# Side-chain requirements at a nanobody interface with a WG repeat-containing protein

The target is a WG repeat-containing protein from Bacteroidales, possibly a single domain of it: MDSTNWVFVDKEMNIISEEYEDVQPFNEGYAAVKKNNLWGYIDTTFQVKISYKYDQCSSFKNGLASFEIRGGKSLIIEGYINKKGEVVWQKEYSNWQ

The starting binder is a nanobody (VHH): QVQLVESGGGLVQAGGSLRLSCAASGYLPSDTWMGWFRQAPGKEREGVAAMGLSSGTTLYADSVKGRFTISRDKGKNTVYLQMDSLKPEDTATYYCAAMRWTADVLIVKHWGQGTQVTVSS

In silico complex, binder last:
Amino acid sequence: MDSTNWVFVDKEMNIISEEYEDVQPFNEGYAAVKKNNLWGYIDTTFQVKISYKYDQCSSFKNGLASFEIRGGKSLIIEGYINKKGEVVWQKEYSNWQ
Amino acid sequence: QVQLVESGGGLVQAGGSLRLSCAASGYLPSDTWMGWFRQAPGKEREGVAAMGLSSGTTLYADSVKGRFTISRDKGKNTVYLQMDSLKPEDTATYYCAAMRWTADVLIVKHWGQGTQVTVSS
């Protein structure tokens, strides 16, 4: 699989987005997209609405998306964000070995 | 994982025809669309045609409407692109792609390796 060739295409067969390293489908008006090994979110106009900063994330469901950030030294932050990108809950723990 | 294998490219004179094939191996969900994109040297990759494997619904880029026809082998994960009335500007590497709808757009997930089509004047 080519890590830089994920694109969105319209009904006229036009490529309408930049290339991404990975993409999740649109849900609730947002799609998770990966660039430079980090996930962020775009809206249906392909504008970045939640900046690239997550190591893992989910699609939005019921106004929330899960995320994971690796904080170095095996630390993991995981939690949920709303559509403004605000953390509504998070937990930090060590992924030591 | 899913692999897409194109065949049928070649050299043809303007006005001629070619038929491309693409077979997918691996699992594809029933709502998968398969299609064709192309990229000429020094140009951006562009869409050509796509078809829903279950629905048979087709989409075409304006530049190929009336000249190219996408079809499928029903019950198989294989699509074909019949290219008629070929022009030198159709010269490109043609890539098979597997994609799915999300909202009102297609998302391309899998690409083939490409097959060369060269149309001489």

The site comprises the target strand from Trp6 to Val9, the following loop bearing Lys11, Met13, Ile15 and Ile16, and a second segment from Val23 to Phe26. Numbering is sequential along each chain and follows no antibody scheme. The binder's CDR3 lies along the strand, with Leu106 and Val108 forming backbone hydrogen bonds to target Val9 and Val7. Binder Phe37, Ala50 and Leu59 gather around target Met13.

All structures and outcomes described here are computed, and none has been tested experimentally. Each variant is made from, and compared with, the best design so far, called the parent.

## 1. A50H and T102I

With A50H in CDR2 and T102I in CDR3, predicted affinity is far lower. In the parent, Ala50 rests against target Met13, while Thr102 contacts target Phe8, Pro25 and Phe26 and hydrogen-bonds to the Phe26 backbone. The variant cannot be placed reliably on the target. Histidine may crowd Met13, and isoleucine lacks a hydroxyl, but their effects cannot be separated.

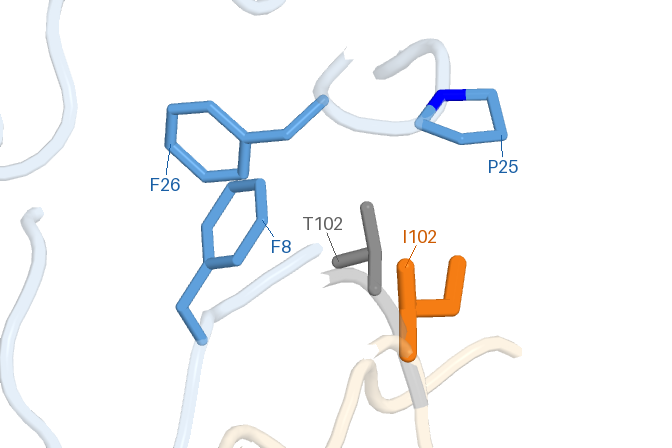
T102I beside target Phe8, Pro25 and Phe26, with the old side chain gray, the new one orange and target residues blue. Dashes in these pictures mark polar contacts in a single prediction; only those that persist from model to model count as bonds in the text.

## 2. T102A, V105N, L106Q and K109R

The CDR3 edits T102A, V105N, L106Q and K109R send computed binding sharply down, and no dependable bound arrangement emerges. The parent's Val105 lies against target Phe8 and Ile16, a nonpolar surface that probably suits asparagine poorly, and alanine removes the hydroxyl at 102. The edits at Leu106, which pairs with the target strand, and Lys109, which meets target Trp6, may also contribute.

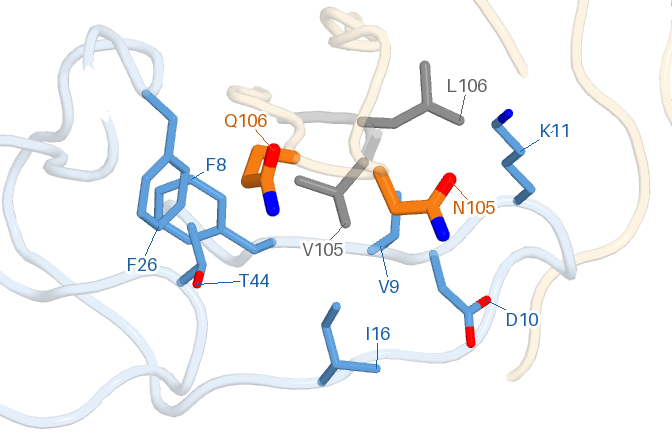
V105N and L106Q with target residues including Phe8, Val9 and Ile16.

## 3. W101Q and T102E

Combining W101Q and T102E leaves predicted affinity about the same, and the parent is retained. Trp101 lies against target Lys11, which glutamine only grazes. Glu102 keeps the contact with target Pro25 and the hydrogen bond to the Phe26 backbone but gives up packing against Phe8 and Phe26. Binder Ile107 also loses target Val23. The contacts do not explain why these losses are tolerated.

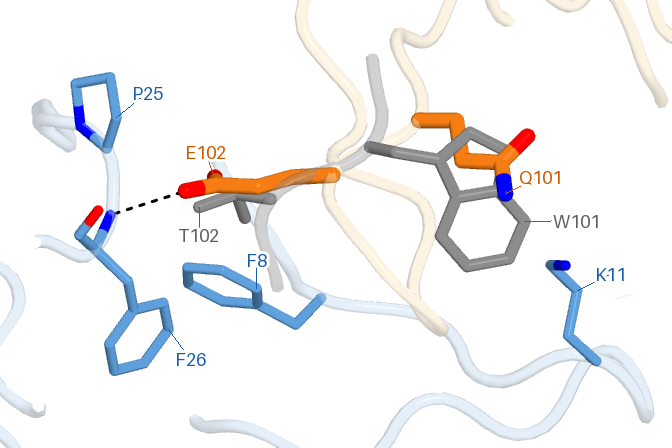
T102E and W101Q near target Phe8, Lys11, Pro25 and Phe26.

## 4. D104E and K109L

The variant carrying D104E and K109L in CDR3 is predicted to bind worse. Asp104 scarcely reaches target Lys11, whereas the longer glutamate forms a salt bridge with it. Leu109 contacts target Trp6, as lysine does. A salt bridge can cost as much in desolvation as it returns, and leucine may fit the indole less well, but either edit could be responsible.

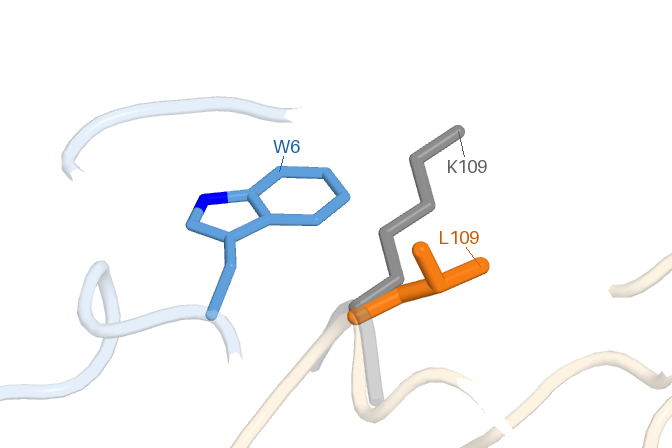
K109L beside target Trp6.

## 5. L59E, D104Y, I107L and V108D

After L59E, D104Y, I107L and V108D, the modelled interface deteriorates severely, leaving no trustworthy pose. In the parent, Leu59 of CDR2 covers target Lys11 and Met13, Ile107 meets target Trp6, Phe8 and Val23, and Val108 lies on target Val7. Placing carboxylates at the nonpolar positions 59 and 108 is a plausible cause, although no edit is isolated.

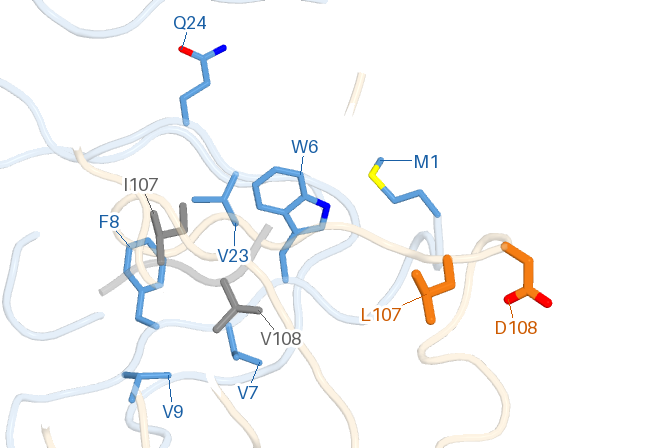
I107L and V108D, with the variant laid onto the earlier design's pose, near target Trp6, Val7, Phe8, Val9 and Val23.

## 6. I107V

The single edit I107V raises predicted affinity, and this variant replaces the starting design as parent. Valine is one carbon smaller than isoleucine yet touches the same target residues, Trp6, Phe8 and Val23. The contacts therefore give no direct explanation. The smaller side chain may fit more easily while keeping the β-branching that favors an extended strand.

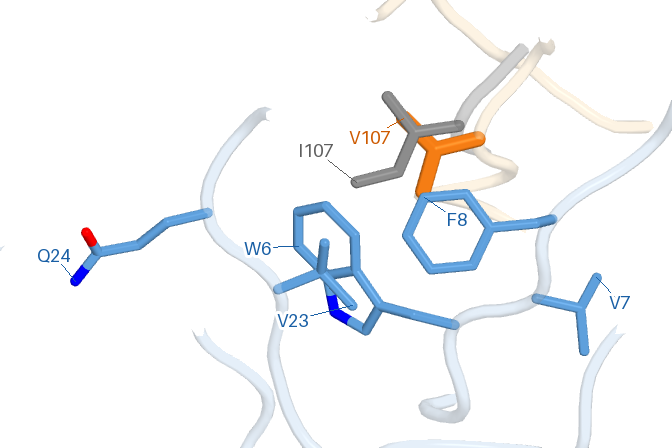
I107V among target Trp6, Val7, Phe8, Val23 and Gln24.

## 7. W101L, L106D, V107P and V108A

Computed binding falls steeply with W101L, L106D, V107P and V108A. Leu101 only brushes target Lys11 and its neighbors, Pro107 adds a contact with target Pro25, and Ala108 packs against target Val9 in place of Val7.

The backbone pairing at 106 and 108 survives, but binder Gly47, Thr102 and Trp111 lose their hydrogen bonds to target Met13, Phe26 and Asn5, respectively. Together with new contacts from binder Val105 to target Phe26 and binder His110 to target Asn5, this suggests that the whole nanobody sits differently.

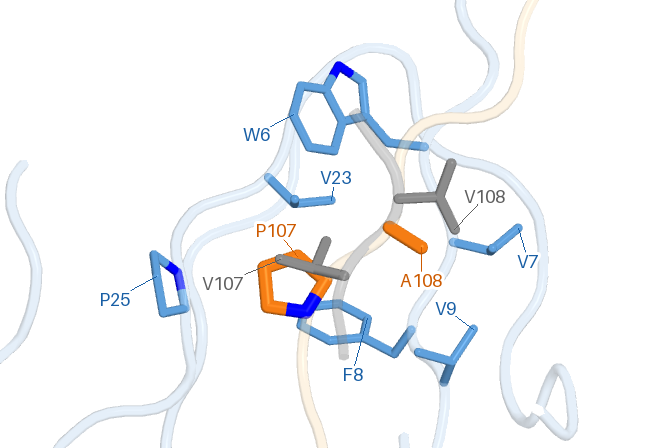
V107P and V108A with target Trp6 to Val9, Val23 and Pro25.

## 8. W33Y, S54G, A103P and V107I

Together, W33Y, S54G, A103P and V107I give a much lower predicted affinity. Positions 33 in CDR1 and 54 in CDR2 make no persistent target contact before or after. Pro103 loses alanine's contact with target Phe26, and the restored Ile107 now extends to target Pro25. The binder also loses the Thr102 hydrogen bond and the packing of Val105 against target Ile16. Undoing I107V probably accounts for part of the decline, and proline may distort the loop.

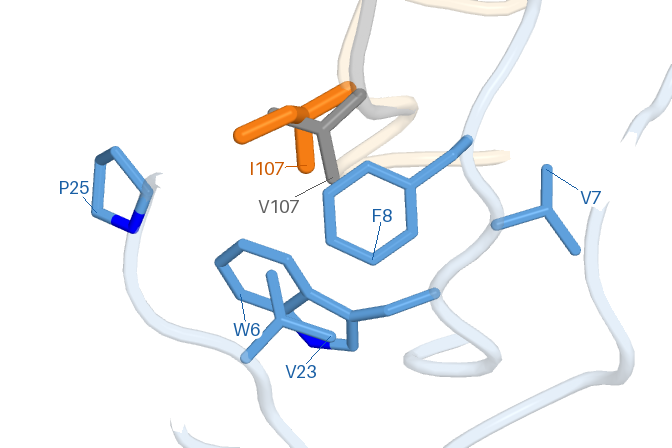
V107I among target Trp6, Val7, Phe8, Val23 and Pro25.

## 9. L106I and V107Y

The pair L106I and V107Y makes the modelled interface deteriorate greatly. Ile106 preserves the backbone bond to target Val9, while Tyr107 keeps valine's partners and adds target Pro25. Binder Thr102 again loses its hydrogen bond, and Val105 leaves target Ile16. A salt bridge from binder Asp104 to target Lys11 and a contact from binder Gln113 to target Met1 do not compensate.

In variants 7 to 9, residue 107 reaches Pro25 and the Thr102 bond disappears, which suggests that these two parts of CDR3 are coupled.

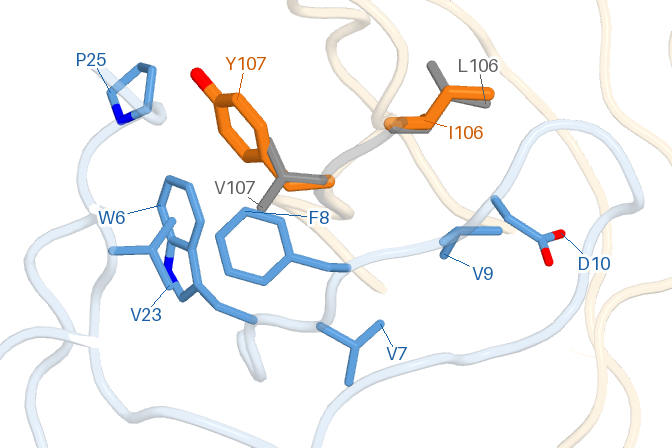
V107Y and L106I with target Trp6 to Asp10, Val23 and Pro25.

## 10. A50T and K109F

With A50T and K109F, the nanobody is predicted to bind better, and both edits join Val107 in the new parent. Thr50 keeps the contact with target Met13 and Phe109 that with target Trp6, although binder Val107 no longer touches Trp6. A phenyl ring plausibly offers the indole a broader, more rigid surface than lysine does, but this variant cannot apportion the gain.

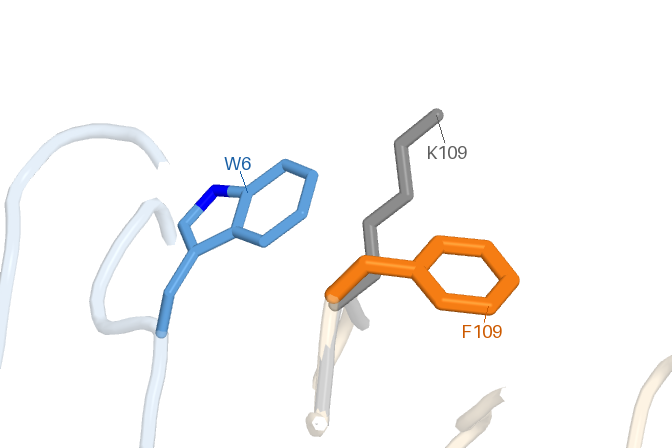
K109F beside target Trp6.

## 11. T102I, D104E, V108A and F109E

Predicted affinity is far lower for T102I, D104E, V108A and F109E, and the binder's position becomes uncertain. Glutamate replaces the ring that meets target Trp6, alanine shortens the side chain lying on target Val7, and isoleucine removes the hydroxyl near the target's Phe26 backbone. Any of these could matter, as could lengthening Asp104 near target Lys11.

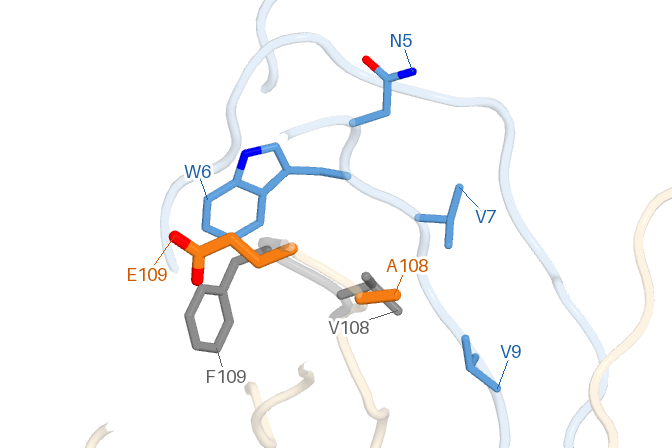
V108A and F109E near target Asn5, Trp6, Val7 and Val9.

## 12. T50A and A103G

T50A and A103G leave computed binding essentially unchanged, so the parent stands. Ala50 contacts target Met13 just as threonine does, while Gly103 loses alanine's contact with target Phe26. Unless the edits offset each other, neither Thr50 nor the Ala103 methyl contributes much, which points indirectly to Phe109 as the source of the gain in variant 10.

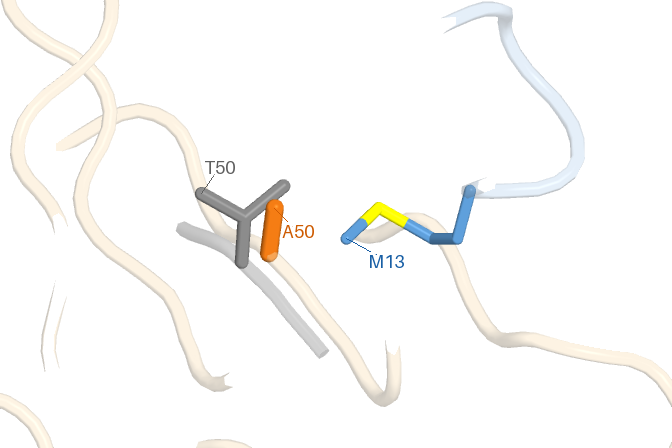
T50A beside target Met13.

## 13. T50N, A103L, D104A and V105T

A nanobody with T50N, A103L, D104A and V105T is predicted to bind much worse and yields no reliable complex. In the parent, Thr50 meets target Met13, Ala103 target Phe26, and Val105 target Phe8, while Asp104 grazes target Lys11. Greater polarity at 50 and 105 may suit their nonpolar partners poorly, and leucine may crowd Phe26, but the cause is unresolved.

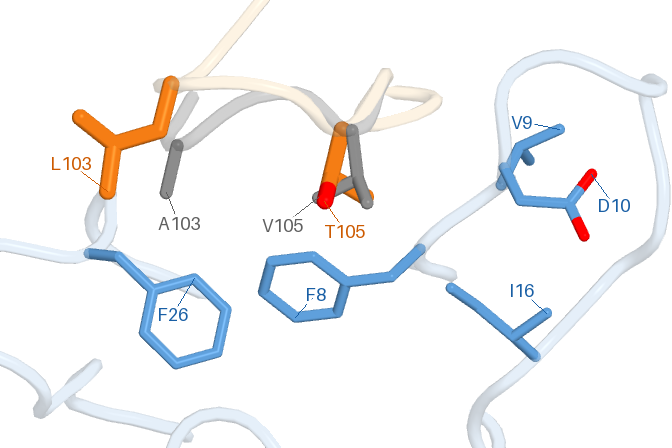
V105T and A103L with target residues including Phe8, Ile16 and Phe26.

## 14. T102N

On its own, T102N lowers predicted affinity greatly. Asparagine retains the contact with target Pro25 and the hydrogen bond to the Phe26 backbone, but packs against Phe26 in place of Phe8. Binder Val107 also loses target Val23, and binder Trp111 loses target Ser3. The amide appears to fit poorly in this version of the loop. Losing Phe8 is an incomplete explanation, since variant 3 tolerates it.

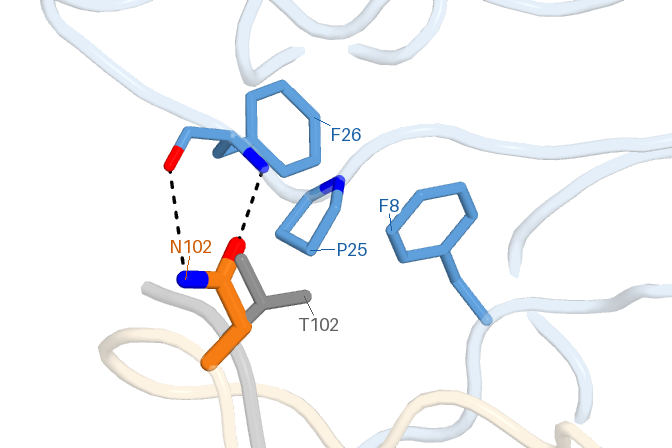
T102N beside target Phe8, Pro25 and Phe26.

## 15. D31V

The CDR1 edit D31V brings a large drop in computed binding. Neither aspartate nor valine consistently touches the target, yet binder Thr102 loses target Phe8 and binder Trp111 loses target Ser3. An indirect effect on loop conformation is possible, but the contacts at position 31 offer no explanation.

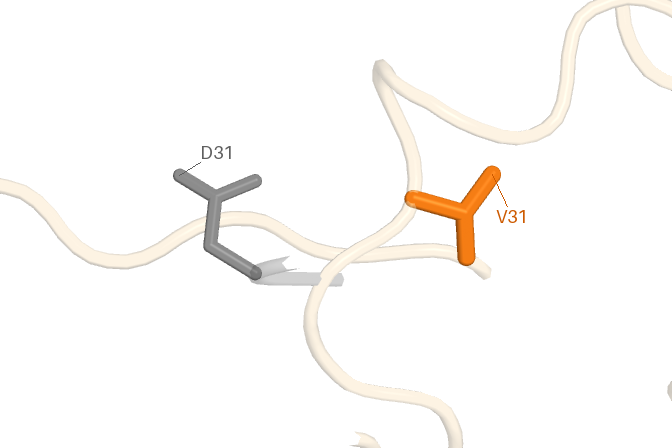
D31V, with the old binder laid onto the new pose and no target residue close enough to be drawn.

## 16. T50A, R100K, T102N and A103G

With T50A, R100K, T102N and A103G, the modelled interface improves, and all four edits are kept. Ala50 still meets target Met13, Lys100 contacts target Trp6 as arginine does, and Gly103 only skims target Phe26. Asn102 now packs against target Phe8 and Pro25 and hydrogen-bonds to the backbone of Gln24 as well as Phe26. Binder Val107 regains target Trp6 and loses Val23.

The contrast with variant 14 shows that an edit harmful alone can belong to a favorable combination. The neighboring glycine may give asparagine the freedom to reach Gln24, although R100K is never tested separately and may also contribute.

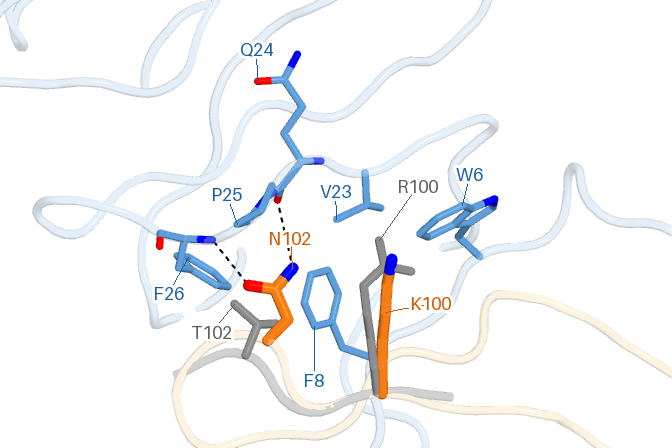
T102N and R100K with target Trp6, Phe8 and Val23 to Phe26.

## The resulting design

Variant 16 is the best design overall and is predicted to bind far better than the starting nanobody. It carries R100K, T102N, A103G, I107V and K109F, all in CDR3, with position 50 back at alanine, and its interface is modelled with confidence.

Its sequence is: QVQLVESGGGLVQAGGSLRLSCAASGYLPSDTWMGWFRQAPGKEREGVAAMGLSSGTTLYADSVKGRFTISRDKGKNTVYLQMDSLKPEDTATYYCAAMKWNGDVLVVFHWGQGTQVTVSS

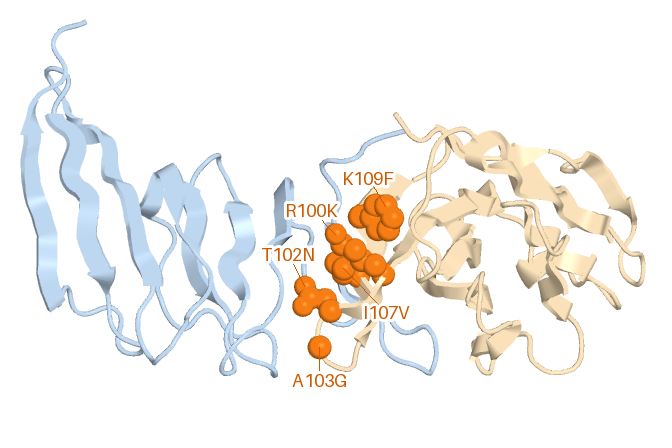
The whole final complex, with the target pale blue, the binder pale orange and side chains that differ from the start as orange spheres.

## What this target wants from a binder

The predictions favor a CDR3 that pairs with target Val7 and Val9 through the backbone of binder residues 108 and 106, with compact nonpolar side chains at 105, 107 and 108. The clearest preference is for valine over isoleucine at 107, facing target Trp6 and Phe8. Phenylalanine at 109 appears to suit target Trp6, though that evidence is indirect.

At binder position 102, the favored designs have a polar residue that hydrogen-bonds to the target's Phe26 backbone. Threonine serves, while asparagine is favored only alongside Gly103, Lys100 and Ala50. Around target Met13, these designs keep alanine or threonine at binder position 50, nonpolar Phe37 and Leu59, and the backbone bond from Gly47.

The predictions disfavor combinations that put proline or tyrosine at 107, polar residues at 105, or acidic residues at 59, 108 or 109, although none of these edits is tested alone. Neither variant that gains a salt bridge to target Lys11 improves. The predictions also favor keeping binder Asp31, even though it makes no steady contact with the target.